The target was the 4'-phosphopantetheinyl transferase from Thalassospira.

Target sequence: MKKNAIIDVKTAFGGSVLWCWQRVDDLKGDRTEKRRQSSAQAWQMLGDLGHYIWPDIAGDGTYETVRQSSGQPGLIIDGVTHCASISHSRDLVAVAIAKDPDAMIGIDIEYRDPSRDIDALSRWLFDGDADGRDFYQGWCDYEAAFKATGETDPVMQSRATLIAIETMDGFSGALARLAA

Starting minibinder sequence: MLKEFLEELKKQDLGITDEEYEKFKELFYRAQDKFENGEEVDYEGLVDEAEEHVGDLMFRVLVVKYAKFLHENGASKKLIKDVEEVFKALMYDN

Backbone model:
């Protein structure tokens, strides 16, 4: 009966990637329960974004959100699997879909917790070159690139193209794309 | 290599409590034991315990640093892949 008729859908990489974000209302319970609620909303949003991109797809099993064998989210459209990516942090959820079935993508969002002592953590994560470097953006870039490439090695991650993305105040974000 | 990594973690003074440190240690050794025995890791259970006791971001940072540590110290491709599977579970399954 009812679908999300309007999502503030955003584009990236010349329109080859579509993405969106939402706040999660009424998170309840302990940390684990809240994470599970955010994850469930992320999967729902992924399906809604897929319906936005391909509105003519029949619901008879030709359209399906899936977890790929790699562990990555995906969307099957008429038997063709498209890479997808999800991320959530605190009360924010973001999802992305690659229109090109041969492309790989990664999205990451992170709350910039002002109570966290990021100086020591940033120096440790970035091997001592953290002066003035933004920890949260650097972390988002790394996670997005990892999701797109499957690589932990920065040299191998450089094959992906990265952009910074904006969501709500107080969050950092990144979106990465690796073309076939 | 895990022992050396955990010792390095302790030196960093990242504001991790002793209880959180012991939980990280427990989770990492549990995953390592599963890998060494050729057993499947319960990634969703690890994520749930990490989120419950230490927080999702810090655990993700620690796993990626461990993967980097393994690369920098010439660890086997198998060990690196095993650790990267944990990271994938943390990243993709949310």
């Amino acid at each position: 009966m009812k679908k999300n008729a309007i999502i503030d859908v955003k584009t990236a990489f010349g329109g080859s990637v579509l993405w969106c974000w939402q706040r999660v209302d009424d998170l309840k319970g302990d940390r684990t329960e809240k994470r599970r609620q955010s994850s469930a909303q992320a999967w729902q949003m992924l399906g809604d974004l897929g319906h936005y991109i391909w509105p003519d797809i029949a619901g008879d099993g030709t359209y399906e959100t899936v977890r790929q064998s790699s562990g990555q989210p995906g969307l099957i459209i008429d038997g063709v699997t498209h890479c997808a990516s999800i991320s959530h942090s605190r009360d924010l959820v973001a999802v992305a879909i690659a229109k090109d079935p041969d492309a790989m993508i990664g999205i990451d969002i992170e709350y910039r917790d002002p109570s966290r002592d990021i100086d020591a953590l940033s120096r440790w994560l970035f091997d001592g070159d953290a002066d003035g470097r933004d920890f949260y953006q650097g972390w988002c870039d790394y996670e997005a690139a990892f999701k797109a490439t499957g690589e932990t090695d920065p040299v191998m991650q450089s094959r992906a193209t990265l952009i910074a993305i904006e969501t709500m105040d107080g969050f950092s974000g990144a979106l990465a794309r690796l073309a076939a | 290599m895990l022992k050396e990594f955990l010792e390095e973690l302790k030196k960093q003074d990242l504001g991790i409590t002793d209880e959180e440190y012991e939980k990280f240690k427990e989770l990492f050794y549990r995953a390592q034991d599963k890998f060494e025995n050729g057993e499947e890791v319960d990634y969703e259970g690890l994520v749930d315990e990490a989120e419950e006791h230490v927080g999702d971001l810090m655990f993700r940072v620690l796993v990626v640093k461990y993967a980097k540590f393994l690369h920098e110290n010439g660890a086997s491709k198998k060990l690196i892949k095993d650790v990267e599977e944990v990271f994938k579970a943390l990243m993709y399954d949310n």

All structures and binding outcomes described here were predicted by a model, not measured.

## Candidate 1: Q12W and R60Y

Q12W and R60Y were evaluated together, and this binder was predicted to bind far more weakly than the starting design, which served as the reference. In binder helix 4, R60 had formed salt bridges with the target's D108, E110 and E143. Tyrosine still lay against target W139 but could not pair with those acids. Binder loop residue Q12 had rested on target W124, whereas tryptophan found no stable partner, and the binder's F5, L9 and L62 also left W124. Either substitution could have caused the drop, and neither was kept.

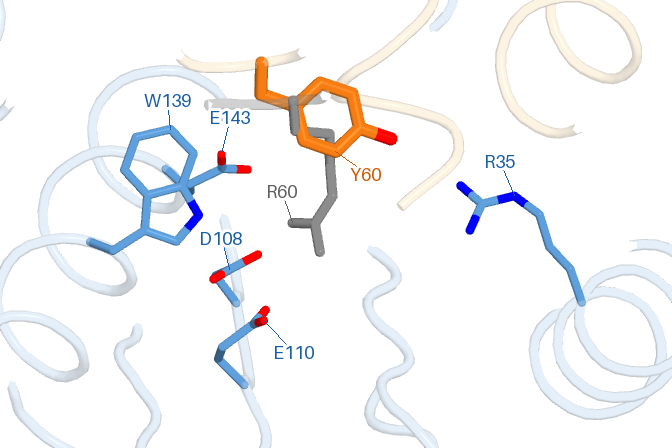
R60Y, with the old side chain in gray, the new one in orange, and target residues including D108, E110, W139 and E143 in blue. Only one of the repeated predictions is pictured each time, with dashes for its possible hydrogen bonds; a bond that most other predictions lack is treated as absent in the text.

## Candidate 2: Y92H

A look at Y92H showed no real movement in predicted binding. In binder helix 5, histidine covered the same target residues as tyrosine (G71, Q72, P73 and K147) but lost the hydrogen bond to the K147 backbone. That bond seemed dispensable while a ring still occupied the patch. The reference stayed as it was.

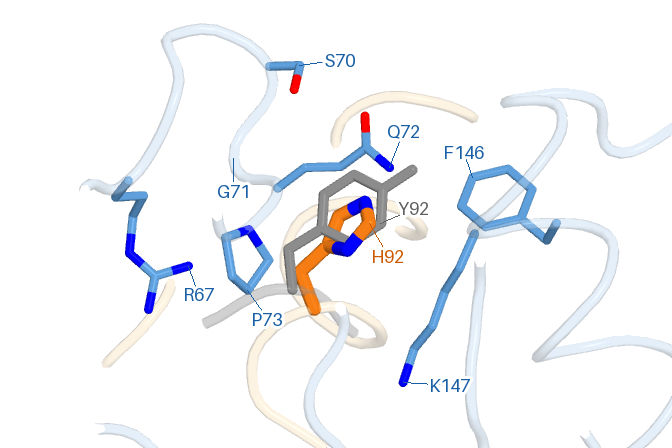
Y92H beside target G71, Q72, P73 and K147.

## Candidate 3: K65M

Checked in silico, K65M looked like an upgrade in predicted binding. The lysine in binder helix 4 had lain across target W124 and L125, with a hydrogen bond to the W124 backbone and a salt bridge to target D127. Methionine gave up both polar links, kept the packing and reached target L121, while binder V64 picked up L125. This largely hydrophobic patch probably suited an uncharged residue, since a salt bridge does not always repay the cost of stripping water from lysine. The candidate became the reference.

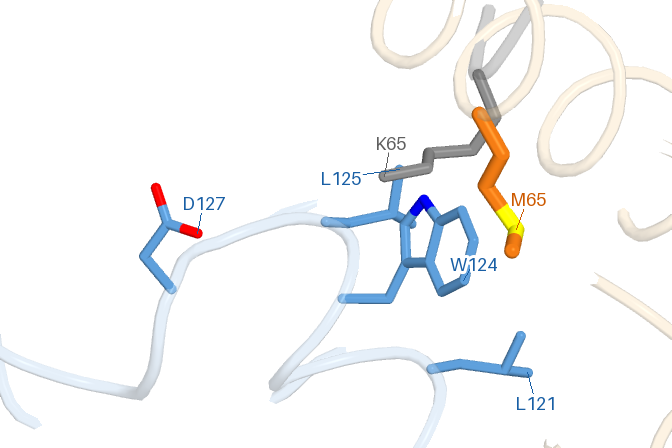
K65M with target L121, W124, L125 and D127.

## Candidate 4: D48N and R60V

The variant with D48N and R60V was predicted to bind the target far worse than the reference. In binder helix 3, D48 had touched target T32 and formed salt bridges with R35 and R36, while neutral asparagine managed only a hydrogen bond to R35. Valine at binder position 60 touched target W139 but gave up the salt bridges to E110 and E143. Charge pairing thus disappeared at two separate sites, so their shares of the loss could not be separated. Both substitutions were dropped.

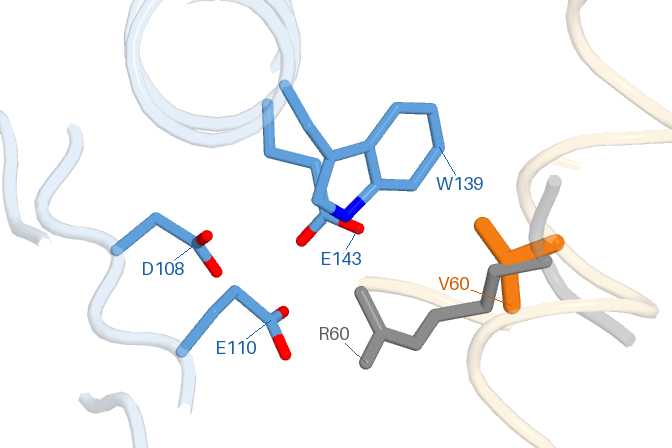
R60V with target D108, E110, W139 and E143.

## Candidate 5: R60Y and Y92Q

R60Y was evaluated with Y92Q, and the modelled binding was weaker than the reference's. Binder Y60 again sat on target W139 without arginine's salt bridges. At binder position 92, glutamine kept target G71 and hydrogen-bonded to R67, but let go of Q72 and K147. The missing positive charge at position 60 was a recurring suspect, although it was never removed on its own. The reference was unchanged.

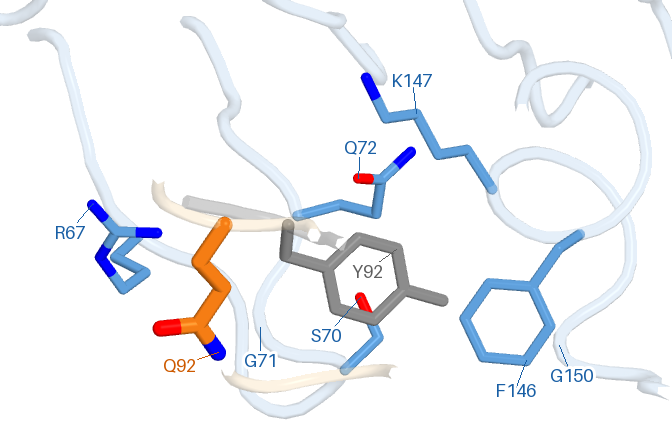
Y92Q near target R67, G71, Q72 and K147.

## Candidate 6: Q12D

Q12D got a look next and left computed binding about where it was. The binder's loop traded glutamine's packing against target W124 for a hydrogen bond from aspartate to the same residue. One modest interaction apparently stood in for another, and the substitution was not carried forward.

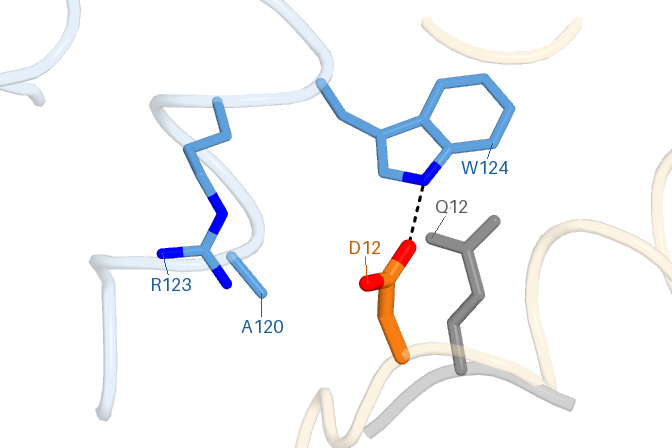
Q12D beside target A120, R123 and W124.

## Candidate 7: L57F

L57F was checked in silico and looked like a large upgrade in predicted binding. In the reference, this leucine in binder helix 4 touched only target W139. Phenylalanine held that contact and extended to the target's E110, R116 and F135. The larger, flat ring probably filled space that leucine had left open, with aromatic neighbours to lie against. Nearby, binder V61 gained a contact with target L121, although binder Y92 slipped off target G71 and Q72. L57F joined K65M in the new reference.

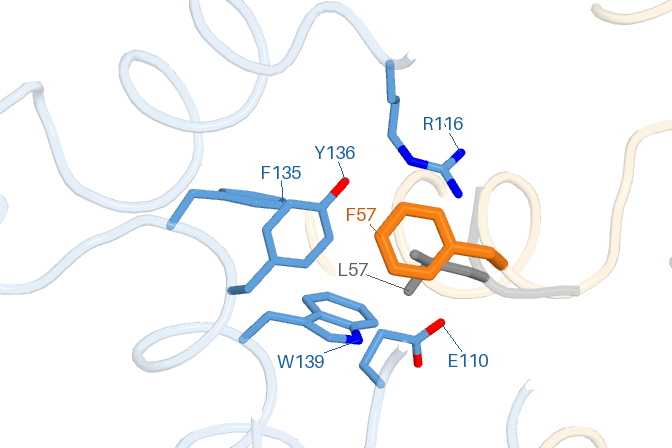
L57F among target E110, R116, F135 and W139.

## Candidate 8: D56L and F87L

The variant carrying D56L and F87L was predicted to bind the target better than the reference. D56 in binder helix 4 had no consistent target contact, and leucine there only grazed target R35. In binder helix 5, F87 had touched target Y142, E143 and F146, of which leucine kept just F146. Meanwhile binder M91 reached target W139, and binder Y92 regained target G71.

The substituted residues' own contacts did not explain the gain. A smaller side chain may have let helix 5 settle differently, or removing an acid may have helped, but neither substitution was tested alone. Both went into the reference.

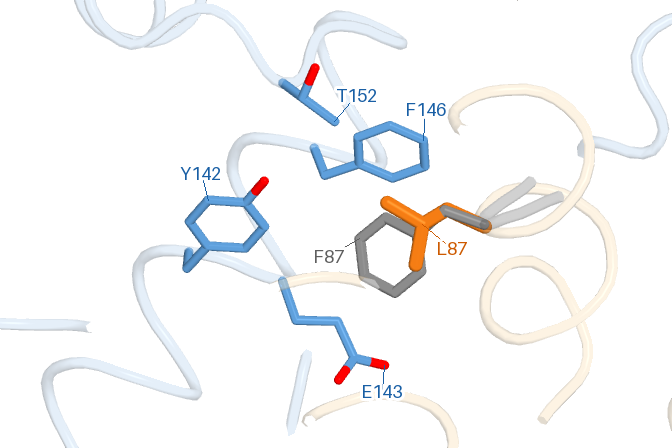
F87L with target Y142, E143, F146 and T152.

## Candidate 9: L87R and Y92F

L87R and Y92F were evaluated as a pair, giving far weaker computed binding than the reference. Binder R87 gained a hydrogen bond to target Y142 and a salt bridge to E143, but put a charge against the hydrophobic ring of target F146. Binder F92, lacking tyrosine's hydroxyl, left target S70, Q72 and K147 and engaged R67. The binder's A67 and H71 also lost target T152. Partly burying the arginine may have cost more than its new bonds returned, though the shift at position 92 could equally have been responsible. Neither was kept.

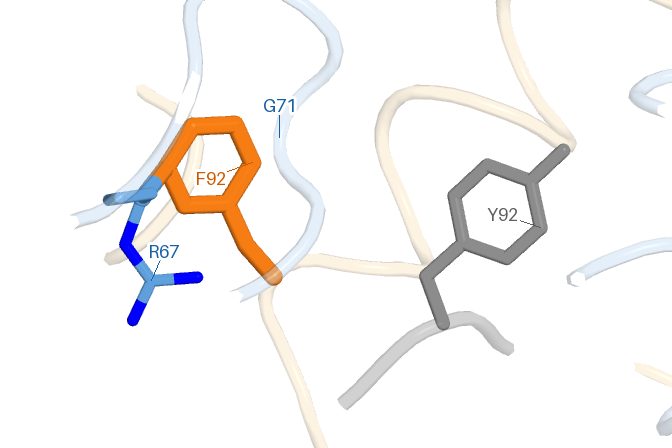
Y92F near target R67 and G71, with the old binder superimposed on the new pose.

## Candidate 10: M91F

On inspection, M91F did not move predicted binding appreciably. In binder helix 5, methionine already lay against target W139, E143 and F146, with a backbone hydrogen bond to K147. Phenylalanine touched the same residues without that bond. Unlike the ring at binder position 57, it reached no new partners, which may be why the extra bulk brought nothing. The reference retained M91.

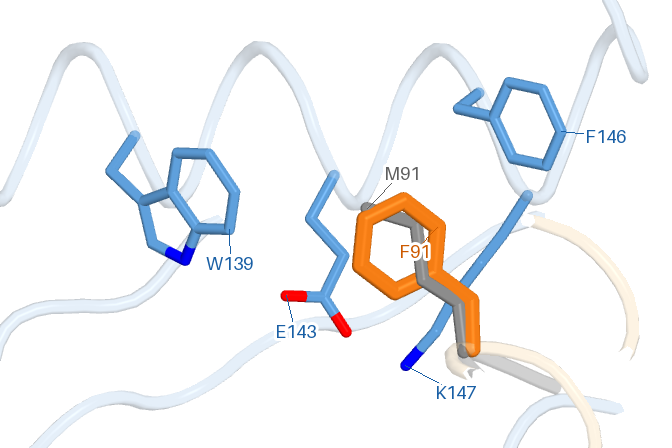
M91F against target W139, E143, F146 and K147.

## Candidate 11: E51Y

Checked in silico, E51Y looked like a wash for predicted binding. The glutamate in binder helix 3 had leaned on target R31 and formed a salt bridge with R35. Tyrosine lay against both arginines and hydrogen-bonded to the R31 backbone, plausibly making up for the lost charge pair. It was not adopted.

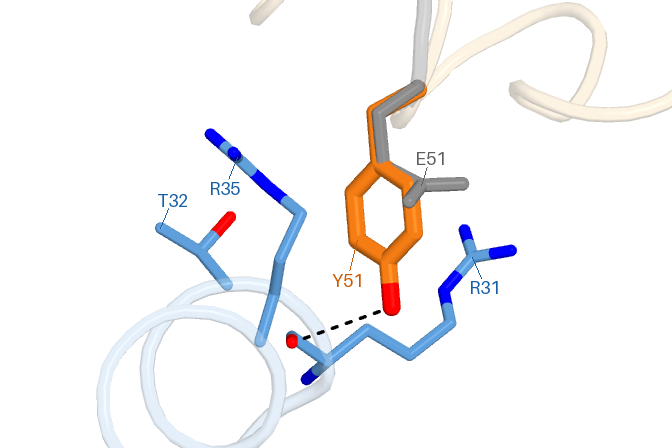
E51Y beside target R31, T32 and R35.

## Candidate 12: M65A

The M65A variant was expected to bind the target about as well as the reference. Alanine still touched target W124 but no longer reached L125. Other binder residues filled in, with V61 meeting target L125, and L14 and L62 meeting W124. This suggested that the earlier benefit of K65M owed more to removing lysine than to methionine's length. M65 stayed in the reference.

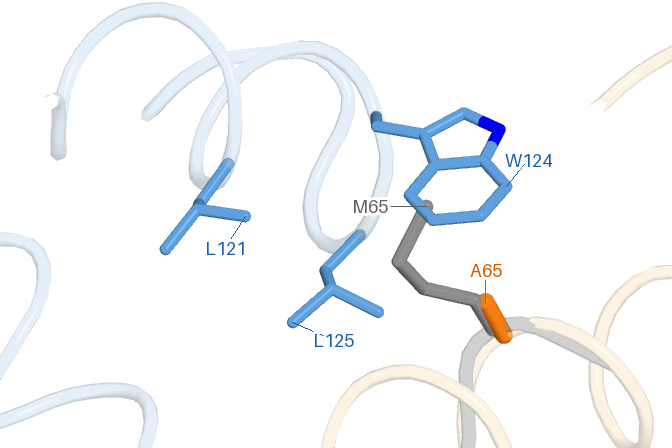
M65A with target L121, W124 and L125.

## Candidate 13: R60K

R60K was evaluated, and this binder was predicted to bind about as strongly as the reference. Lysine lost the salt bridge to target E110 but preserved the one to E143 and still rested on W139. Set beside the losses in candidates carrying tyrosine or valine here, this pointed to positive charge mattering more than arginine's particular shape. The reference kept R60.

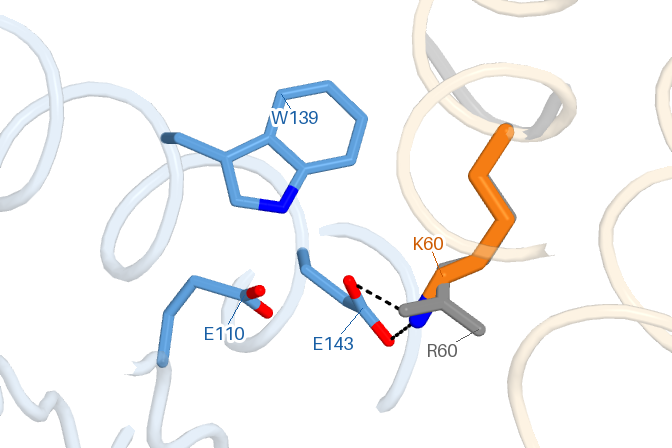
R60K with target E110, W139 and E143.

## Candidate 14: E84T and D93W

A look at E84T together with D93W found little change in modelled binding. In binder helix 5, threonine kept the contact with target F146 and a hydrogen bond to T152, while removing a negative charge close to target E151. In the binder's terminal loop, tryptophan surrendered aspartate's hydrogen bonds to target S39 and W43 and its salt bridge to R67, lying instead along R67, S70 and G71. The effects may have cancelled, or both may have been small. Neither substitution was carried forward.

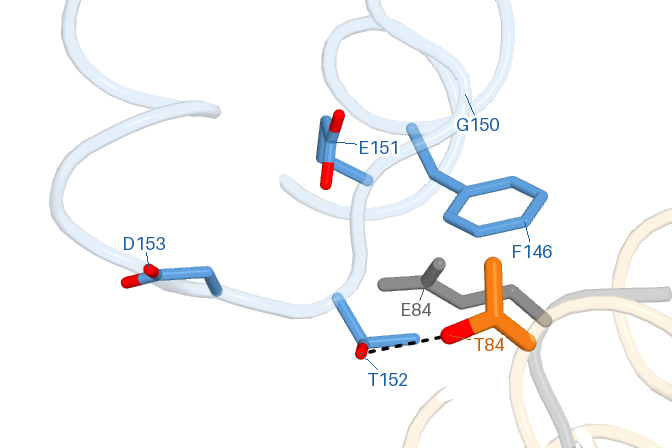
E84T near target F146, E151 and T152.

## Candidate 15: E51R

E51R was checked in silico, and predicted binding looked about even with the reference. Arginine stayed against target R31 and added a backbone hydrogen bond to it, but could not pair with R35. Binder D48 lost its salt bridges to target R35 and R36, while binder D93 switched its own from target R67 to R35. Tolerating a charge reversal suggested that this polar region could rearrange at little cost. The reference kept E51.

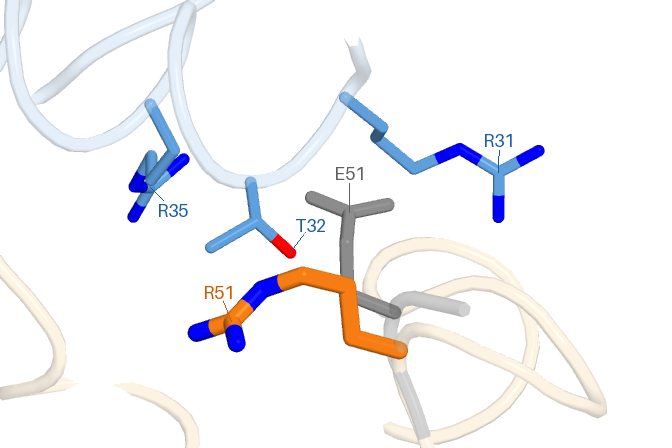
E51R beside target R31, T32 and R35.

## The final design

Candidate 8 was the best overall. It carried D56L, L57F, K65M and F87L, and was predicted to bind far better than the starting design, with a confidently modelled interface.

Final sequence: MLKEFLEELKKQDLGITDEEYEKFKELFYRAQDKFENGEEVDYEGLVDEAEEHVGLFMFRVLVVMYAKFLHENGASKKLIKDVEEVLKALMYDN

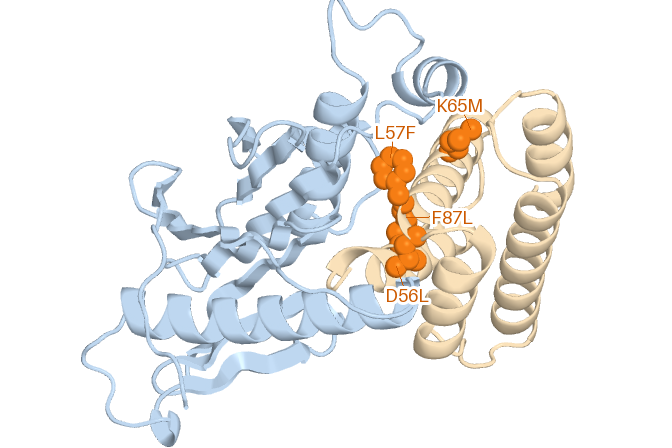
The whole final complex, with the target in pale blue, the binder in pale orange and the side chains that differ from the start as orange spheres.

Binder helices 4 and 5 carried most of the interface. In helix 4, the predictions most clearly favored phenylalanine at position 57, against target F135 and W139, and an uncharged residue at 65, beside target W124, where methionine and alanine served about equally. They also appeared to favor arginine or lysine at 60, facing target E143. In helix 5, they accepted methionine or phenylalanine at 91 and tyrosine or histidine at 92, and favored leucine at 87 when paired with leucine at 56. Binder positions 12 and 51 were more forgiving, as were 84 and 93 when changed together.

The predictions argued against lysine at binder position 65 and, on the less direct evidence of paired substitutions, against a neutral residue at 60 or arginine at 87. Overall, they favored nonpolar side chains on the target's aromatic patches and a positive charge at its acidic cluster, while an extra salt bridge was no guarantee of a gain.